# Substitutions in a nanobody against an archaeal DUF5655 domain-containing protein

Target, a DUF5655 domain-containing protein from Archaea: MSKSLNDIYDKLINALYLKYKHIIKRVTSQYRGNRIIKVRIIFLDNSFLDIFWSSSGKYSLHWERRHIDNTLYRYDNAPHWKDIPTFPKHFHNGSEDNVTISNLPDNPFEAIMQFLDFIAHMLMKK

Starting nanobody, numbered sequentially along the chain: QVQLQESGGGLVQPGGSLRLSCAASGSDTSILFRGWYRQVPGKERELVATILGRFAEAFADSARGRFTISRGNAKNTVYLQMNNLKPEDTAVYYCWSRKSFFRTDKTWGQGTQVTVSS

Backbone model:
Amino acid sequence: MSKSLNDIYDKLINALYLKYKHIIKRVTSQYRGNRIIKVRIIFLDNSFLDIFWSSSGKYSLHWERRHIDNTLYRYDNAPHWKDIPTFPKHFHNGSEDNVTISNLPDNPFEAIMQFLDFIAHMLMKK
Amino acid sequence: QVQLQESGGGLVQPGGSLRLSCAASGSDTSILFRGWYRQVPGKERELVATILGRFAEAFADSARGRFTISRGNAKNTVYLQMNNLKPEDTAVYYCWSRKSFFRTDKTWGQGTQVTVSS
């Protein structure tokens, strides 16, 4: 059974606070009823990561930078890219049109942490 | 052992504003996770807004853009600023608190009625 964002939320907030606090300006979350439908992580450079992860296992992890350097990075599993070897999983690497394989784990917490490590590394580049 | 006292509820016209306050007292006030839930009769309590220090906040979809949650200067008081109120916002509003990592440690206030009608 796939875990949802609700199932891992407290663990996620704890990990963000303990491991990534130094690159994060603020975390905001959106609820519908008692279910979390979106988590937004705003980084110190004002880029942001939007996280959607449903109980059915559909997800989007979108790092928005177009207002800074005209790039974006997104992992999602919408079944639009049938030729990608990791179908339905894929990665938009720097732009919407540059679609590549996704090596993201299927576990939501592990996936989000892996992408956050990538983001943290990118934020520390010159 | 945390006690919560709510204030600021009342009757307001549609489009109006209210500011709810929640003061925490007791032997352990180091709680970081504070917030507000609301309950319409016949429905379960639903989250309105929560805050974890200056680090994190959460909002119900219906409250985004209209409500703001904040801590007071003394850090023992949490505010919910509610703007552009609608009849759908009518409910009993409950302050709550918990330690950041344990949902089972929830403490609730007694509730304050908010009524939005002409």
């Amino acid at each position: 059974m796939s875990k949802s964002l609700n199932d891992i939320y407290d663990k996620l907030i704890n990990a963000l606070y303990l491991k990534y606090k130094h690159i994060i300006k603020r975390v905001t979350s959106q609820y519908r009823g008692n279910r979390i439908i979106k988590v937004r992580i705003i980084f110190l450079d004002n880029s942001f990561l939007d996280i959607f992860w449903s109980s059915s296992g559909k997800y989007s992890l979108h790092w928005e930078r177009r207002h800074i350097d005209n790039t974006l990075y997104r992992y999602d599993n919408a079944p639009h890219w049938k030729d990608i070897p990791t179908f339905p999983k894929h990665f938009h690497n720097g732009s919407e049109d540059n679609v590549t394989i996704s090596n993201l784990p299927d576990n939501p917490f592990e996936a989000i942490m892996q992408f956050l490590d990538f983001i943290a590394h990118m934020l520390m580049k010159k | 052992q945390v006690q919560l006292q709510e204030s600021g509820g009342g009757l307001v016209q549609p489009g109006g504003s209210l500011r709810l306050s929640c003061a925490a007292s007791g032997s352990d006030t180091s709680i970081l996770f504070r917030g507000w839930y609301r309950q319409v009769p016949g429905k379960e309590r639903e989250l309105v807004a929560t805050i974890l220090g200056r680090f994190a906040e959460a909002f119900a979809d219906s409250a985004r853009g209209r409500f703001t949650i904040s801590r007071g200067n003394a850090k023992n008081t949490v505010y919910l600023q509610m703007n552009n109120l609608k009849p759908e916002d009518t409910a009993v509003y409950y302050c709550w608190s918990r330690k950041s990592f344990f949902r089972t440690d929830k403490t609730w206030g007694q509730g304050t009625q908010v009524t939005v009608s002409s």

All structures and binding effects described here are computed predictions, not measurements.

## Leu52Phe + Gly53Asn

Both substitutions lie in the binder's CDR2, where Leu52 grazes target Ile13 and Gly53 makes no lasting contact. Together they give a better predicted binder than the starting sequence.

Phe52 lies against Ile13, Asn14 and Tyr17 on the target's helix, and Asn53 brushes Tyr17. Binder Phe33, Thr50 and Ala56 also gain contacts. The broad ring may cover the helix better than leucine, although the two substitutions cannot be credited separately. This design becomes the reference.

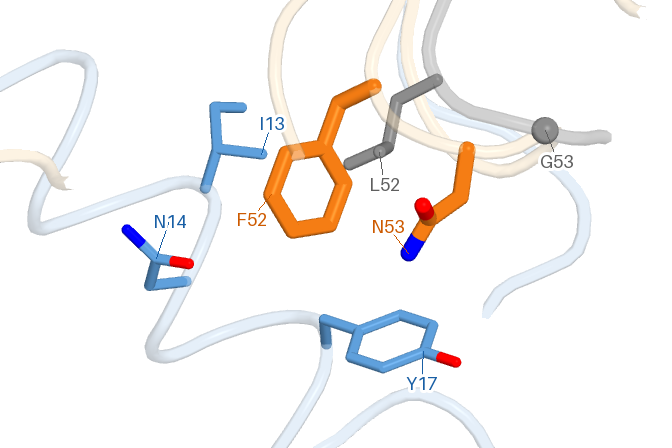
Leu52Phe + Gly53Asn beside target Ile13, Asn14 and Tyr17, with old side chains gray, new ones orange and target residues blue. Here and below, any dashes link polar atoms that lie close in one sampled model; the text goes by what most predictions agree on, which may be fewer bonds.

## Phe55Ile

Binder Phe55, in CDR2, nestles among target Leu16, Tyr17, Lys21, Ile24 and Val27, and forms a backbone hydrogen bond with Val27. The main point about Phe55Ile is that it greatly weakens the predicted interaction.

The variant cannot be placed reliably on the target. Isoleucine is hydrophobic too, but its shorter, branched side chain probably cannot fill this pocket between helix, loop and strand. Phe55 stays.

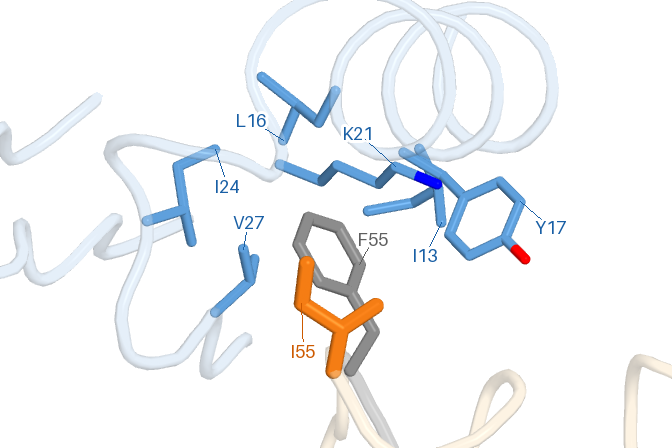
Phe55Ile with target Ile13, Leu16, Tyr17, Lys21, Ile24 and Val27.

## Phe55Trp

Here a larger aromatic side chain replaces the binder's Phe55 in the same pocket. If this substitution is made, the binder is expected to bind far worse.

Trp55 touches the same target residues and keeps the backbone bond, so the contacts do not explain the loss. With the isoleucine result, it suggests that the pocket selects for size and shape. The reference is unchanged.

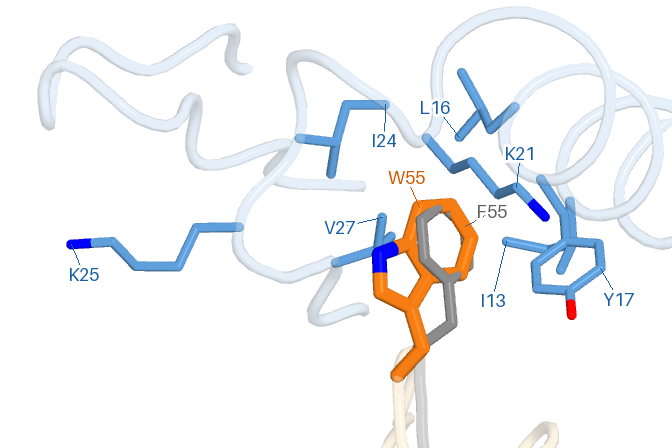
Phe55Trp with target Ile13, Leu16, Tyr17, Lys21, Ile24, Lys25 and Val27.

## Phe33Tyr

Phe33, in the binder's CDR1, rests on target Asp10 and Ile13. With tyrosine in its place, the binder plausibly binds about the same, according to the prediction.

Tyr33 hydrogen-bonds to Asp10 in place of that packing. Binder Glu57 gains a hydrogen bond to target Thr28, while binder Thr50 and Phe52 lose contact with target Tyr31 and Asn14, respectively. The gains and losses seem to cancel, and Phe33 is retained.

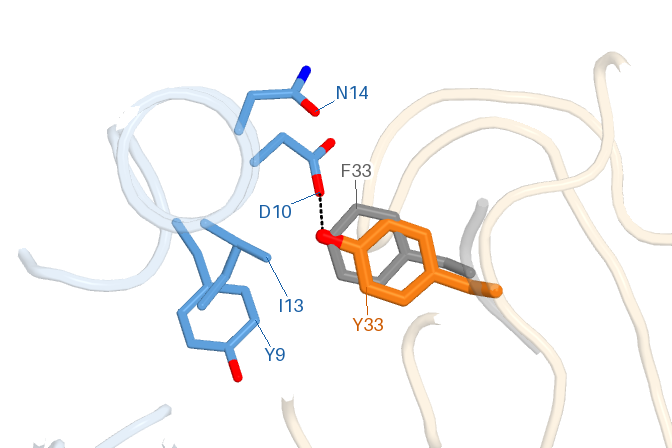
Phe33Tyr with target Tyr9, Asp10, Ile13 and Asn14.

## Ser100Leu

Ser100, in the binder's CDR3, only skims target Asp10. The takeaway for Ser100Leu is that predicted binding improves.

Leu100 packs against target Asp10 and Asn14, a helical turn apart. Binder Phe101 gains a backbone hydrogen bond to Asp10 and binder Phe33 reaches target Tyr9, though binder Phe52 and Asp61 lose some packing. Even polar residues offer carbon atoms to pack against, and leucine probably covers surface that serine is too short to reach. This design is the new reference.

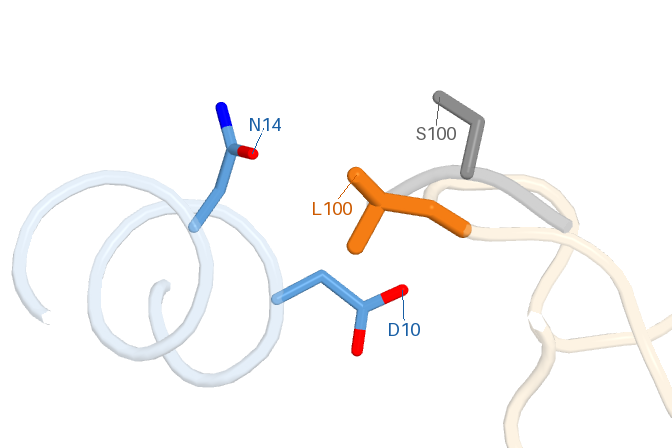
Ser100Leu with target Asp10 and Asn14.

## Phe101Lys

The binder's CDR3 residue Phe101 covers target Asp10, Lys11 and Asn14, and its backbone bonds to Asp10. Phe101Lys gives a worse predicted binder.

Lys101 makes no persistent contact, despite the nearby acid. A new backbone hydrogen bond from binder Leu47 to target Asn34 does not make up the loss. A flexible, charged chain probably favors solvent over the surface that the ring covered. Phe101 stays.

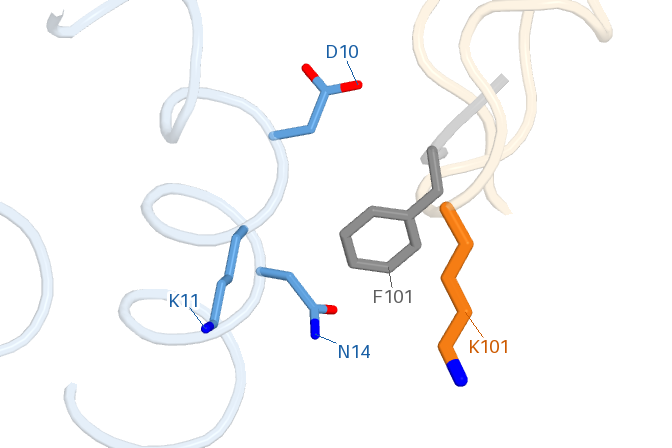
Phe101Lys with target Asp10, Lys11 and Asn14.

## Ala58Lys + Thr104Ser

Binder Ala58, in CDR2, sits against Ser29 and Tyr31 on a target strand, while Thr104, in CDR3, has no regular partner. This pair sharply weakens the modelled interaction.

Lys58 extends its contacts to target Tyr9 and Ile36, and Ser104 remains unengaged. Binder Arg103 gains a salt bridge to target Asp10, but binder Thr50 loses target Tyr31. Fitting a long, charged chain into alanine's space may cost more than the added contacts return, although an effect of Thr104Ser cannot be excluded. Neither is kept.

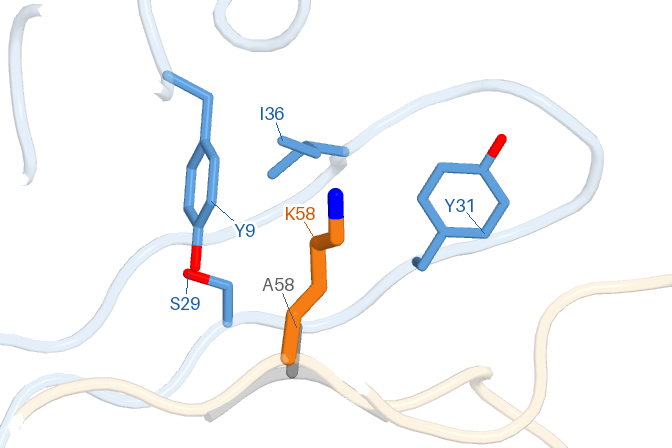
Ala58Lys with target Tyr9, Ser29, Tyr31 and Ile36.

## Phe33Glu

In the current reference, binder Phe33 lies against target Tyr9 and Asp10. If it becomes glutamate, the binder is predicted to bind worse.

Glu33 puts a negative charge close to Asp10, and binder Phe101 loses its hold on that aspartate while picking up target Leu18. Since neutral tyrosine is tolerated here, charge repulsion and the missing ring are both likely causes. The reference stands.

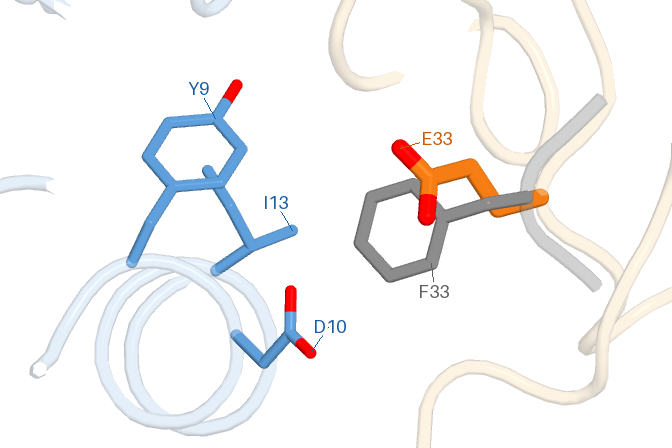
Phe33Glu with target Tyr9, Asp10 and Ile13.

## Arg98Phe

Arg98, in the binder's CDR3, forms a salt bridge with target Asp10. With phenylalanine in place, the prediction points to weaker binding.

Phe98 makes only glancing contact with Asp10, and binder Phe101 loses its packing against target Asp10 and Lys11. A neutral ring cannot replace the charge pairing, which may also help position the loop. Arg98 is retained.

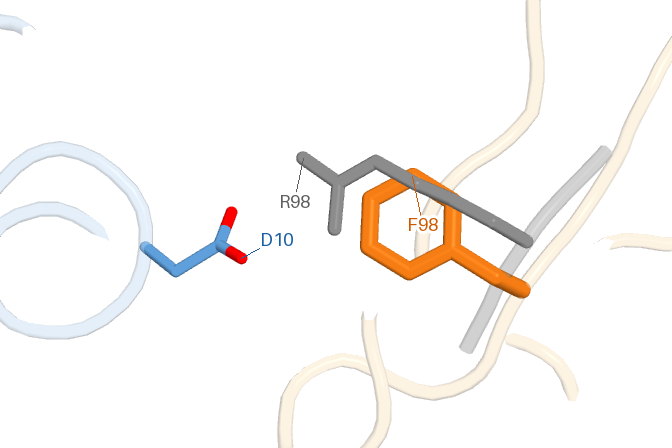
Arg98Phe with target Asp10.

## Phe101Lys + Phe102Tyr

In the binder's CDR3, Phe101 spans target Asp10, Lys11 and Asn14, whereas Phe102 just brushes Asp10. The takeaway for this pair is that computed binding deteriorates.

Neither new residue holds a contact. Binder Phe33 also loses target Tyr9, and binder Leu100 loses target Asp10. Phe101Lys alone is already unfavorable, so it may account for the decline, and Tyr102 does not rescue it. Both are discarded.

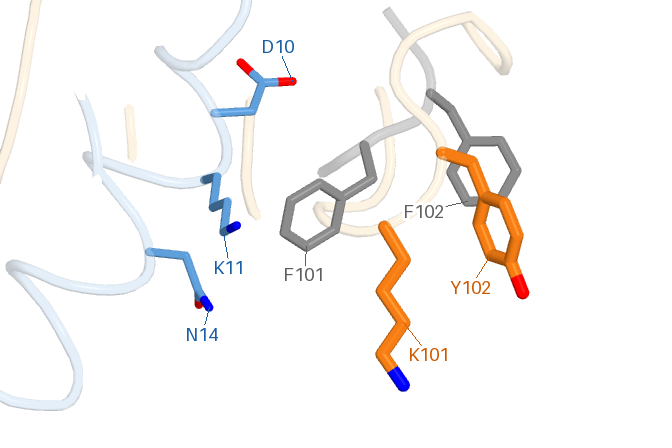
Phe101Lys + Phe102Tyr with target Asp10, Lys11 and Asn14.

## Phe55Ile with Leu100 present

This substitution is now made in the reference carrying Leu100, where binder Phe55 still occupies the pocket around target Leu16, Tyr17 and Ile24. The result is a worse predicted binder.

This time the complex can be modelled. Ile55 keeps the backbone bond to target Val27 but loses all the pocket packing, and binder Thr50 loses target Tyr31. This supports the inference that the ring's fit matters beyond the backbone bond. Phe55 stays.

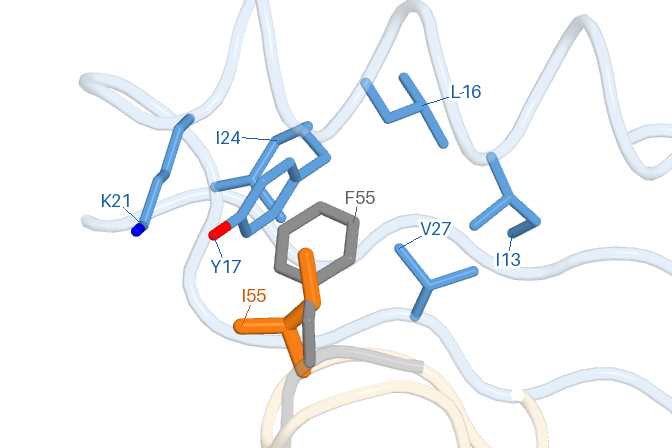
Phe55Ile with target Ile13, Leu16, Tyr17, Lys21, Ile24 and Val27.

## Ala58Tyr + Phe59Ser

In the binder's CDR2, Ala58 packs against target Ser29 and Tyr31, and Phe59 pairs with their backbone. Changing both greatly weakens the predicted interaction.

No dependable binding arrangement emerges. Tyrosine may crowd the paired strands, or serine may support the binder's strand less well than phenylalanine, but this design cannot separate the two effects. The reference is unchanged.

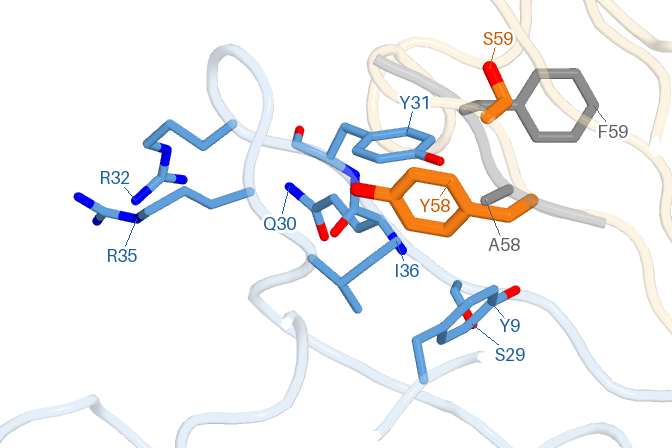
Ala58Tyr + Phe59Ser laid onto the reference's position, with target Tyr9, Ser29, Gln30, Tyr31, Arg32, Arg35 and Ile36.

## Thr50Ile

Thr50, in the binder's CDR2, touches target Tyr31. If isoleucine replaces it, the binder is expected to bind worse.

Ile50 still meets Tyr31, and the contacts offer no explanation for the decline. The extra bulk or the missing hydroxyl could be responsible. Thr50 is kept.

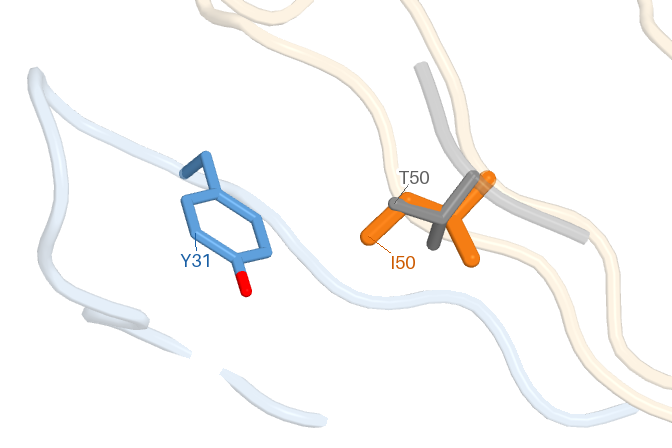
Thr50Ile with target Tyr31.

## Asn53Gln

Binder Asn53, in CDR2, lightly touches target Tyr17. With glutamine in place, the computed result points to better binding.

Gln53 packs against Tyr17, and binder Glu57 gains a hydrogen bond to target Thr28. Glutamine carries the same amide on a chain one methylene longer, which probably lets it settle against the ring. This design becomes the reference.

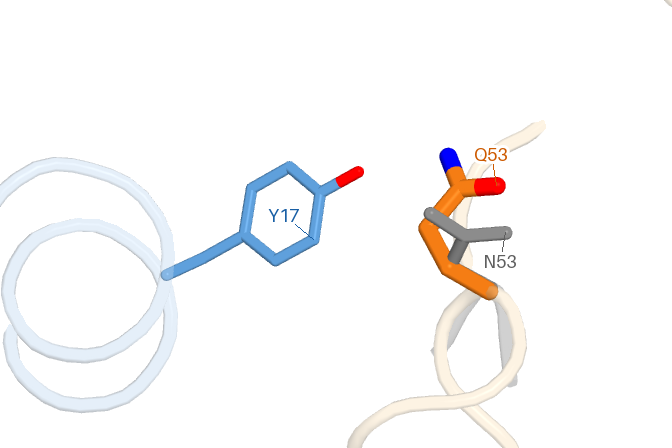
Asn53Gln with target Tyr17.

## Glu57Asn + Arg103Thr

Binder Glu57, in CDR2, pairs with the backbone of target Val27 and Ser29, and both packs against and hydrogen-bonds to Thr28. Binder Arg103, in CDR3, bonds to the backbone of target Asn6 and rests on Asp10. The takeaway for this pair is that predicted binding deteriorates sharply.

Asn57 preserves the backbone pairing but loses Thr28, Thr103 has no steady partner, and binder Thr50 loses target Tyr31. Both replacements may be too short to reach the old partners, though their shares of the loss are unknown. Neither is carried forward.

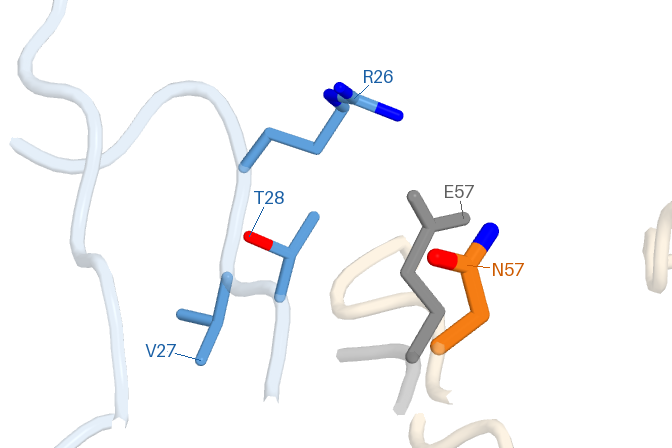
Glu57Asn with target Arg26, Val27 and Thr28.

## Phe101Gln

A neutral, polar side chain now replaces binder Phe101, which lies over target Asp10, Lys11 and Asn14. Phe101Gln gives a far worse predicted binder.

Gln101 makes no lasting contact, binder Leu100 loses target Asp10, and binder Glu57 loses its hydrogen bond to target Thr28. Because both glutamine and lysine disengage, the likely problem is loss of the flat hydrophobic ring, more than charge. The reference stands.

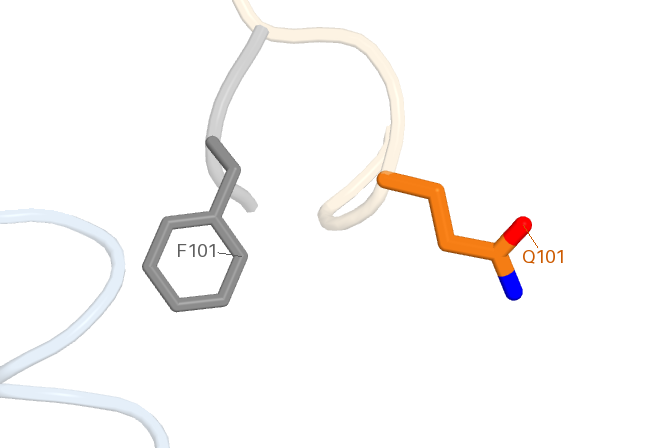
Phe101Gln with the old binder laid onto the new position, and no target residue close enough to be drawn.

## Phe52Leu + Glu57Arg

In the binder's CDR2, Phe52 covers target Ile13 and Tyr17, while Glu57 runs along target Val27, Thr28 and Ser29. This pair severely weakens the predicted interaction.

The variant finds no reliable placement. Leucine probably gives up helix packing, and arginine may be repelled by target Arg26, which forms a salt bridge with Glu57 in the starting design. That design forms a modelled complex with Leu52, which casts suspicion on Arg57 without isolating it. Both are discarded.

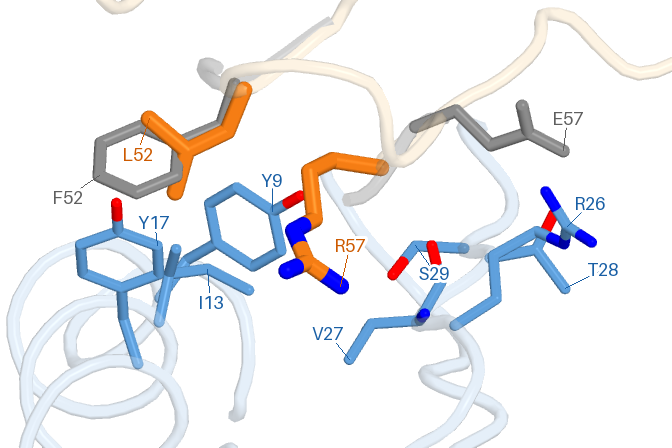
Phe52Leu + Glu57Arg laid onto the reference's position, with target Tyr9, Ile13, Tyr17, Arg26, Val27, Thr28 and Ser29.

## Phe59Asn

Binder Phe59 contacts target Ser29 and Tyr31 through backbone hydrogen bonds. If it alone becomes asparagine, the binder is predicted to bind far worse.

The complex can no longer be modelled with confidence. Asparagine has the same backbone groups, so the contacts alone do not explain this. Phenylalanine favors strand conformations more than asparagine does and may hold this segment in shape for pairing. Phe59 stays.

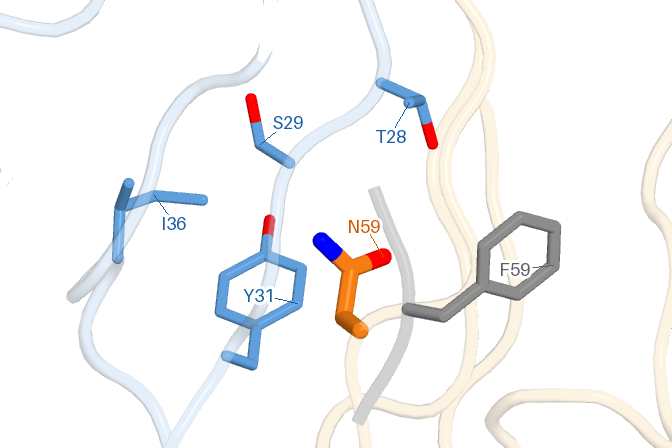
Phe59Asn laid onto the reference's position, with target Thr28, Ser29, Tyr31 and Ile36.

## The final design

The best design carries Leu52Phe + Gly53Gln + Ser100Leu, with position 53 changed by way of asparagine. It is predicted to bind far better than the starting nanobody, and its interface is modelled with confidence.

Final sequence: QVQLQESGGGLVQPGGSLRLSCAASGSDTSILFRGWYRQVPGKERELVATIFQRFAEAFADSARGRFTISRGNAKNTVYLQMNNLKPEDTAVYYCWSRKLFFRTDKTWGQGTQVTVSS

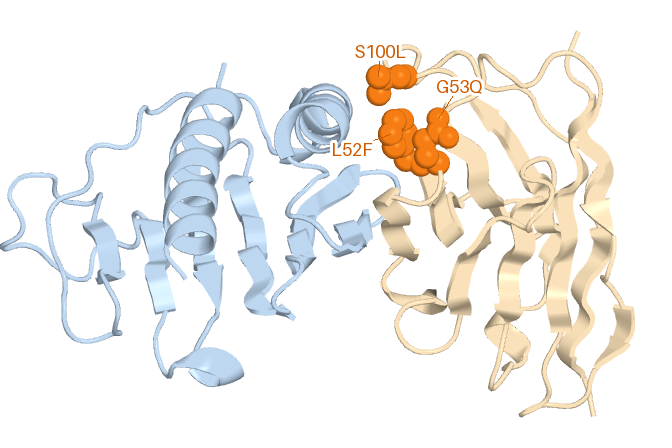
The final complex, with the target pale blue, the binder pale orange and side chains that differ from the start shown as orange spheres.

## What this target wants from a binder

The predictions favor a CDR2 that pairs its backbone with the target strand from Val27 to Tyr31. Binder Phe55 fills the adjoining pocket, where neither isoleucine nor tryptophan serves as well. Threonine is preferred to isoleucine at binder position 50, and phenylalanine to asparagine at 59. Glu57 and a small residue at 58 also appear worth keeping, although that evidence comes from paired substitutions. Binder Asp61 and Arg64 add polar contacts around target Gln30 and Arg32, but are untested.

On the target's helix, the predictions favor side chains large enough to cover its surface: binder Phe52 and Gln53 near target Tyr17, and binder Leu100 and Phe101 across target Asp10 and Asn14. Asp10 is also best met by the positive charge of binder Arg98, with a neutral aromatic residue at binder position 33.

The predictions argue against an acid beside target Asp10, flexible polar residues at binder position 101 and, less certainly, bulk at 58 or charge reversal at 57.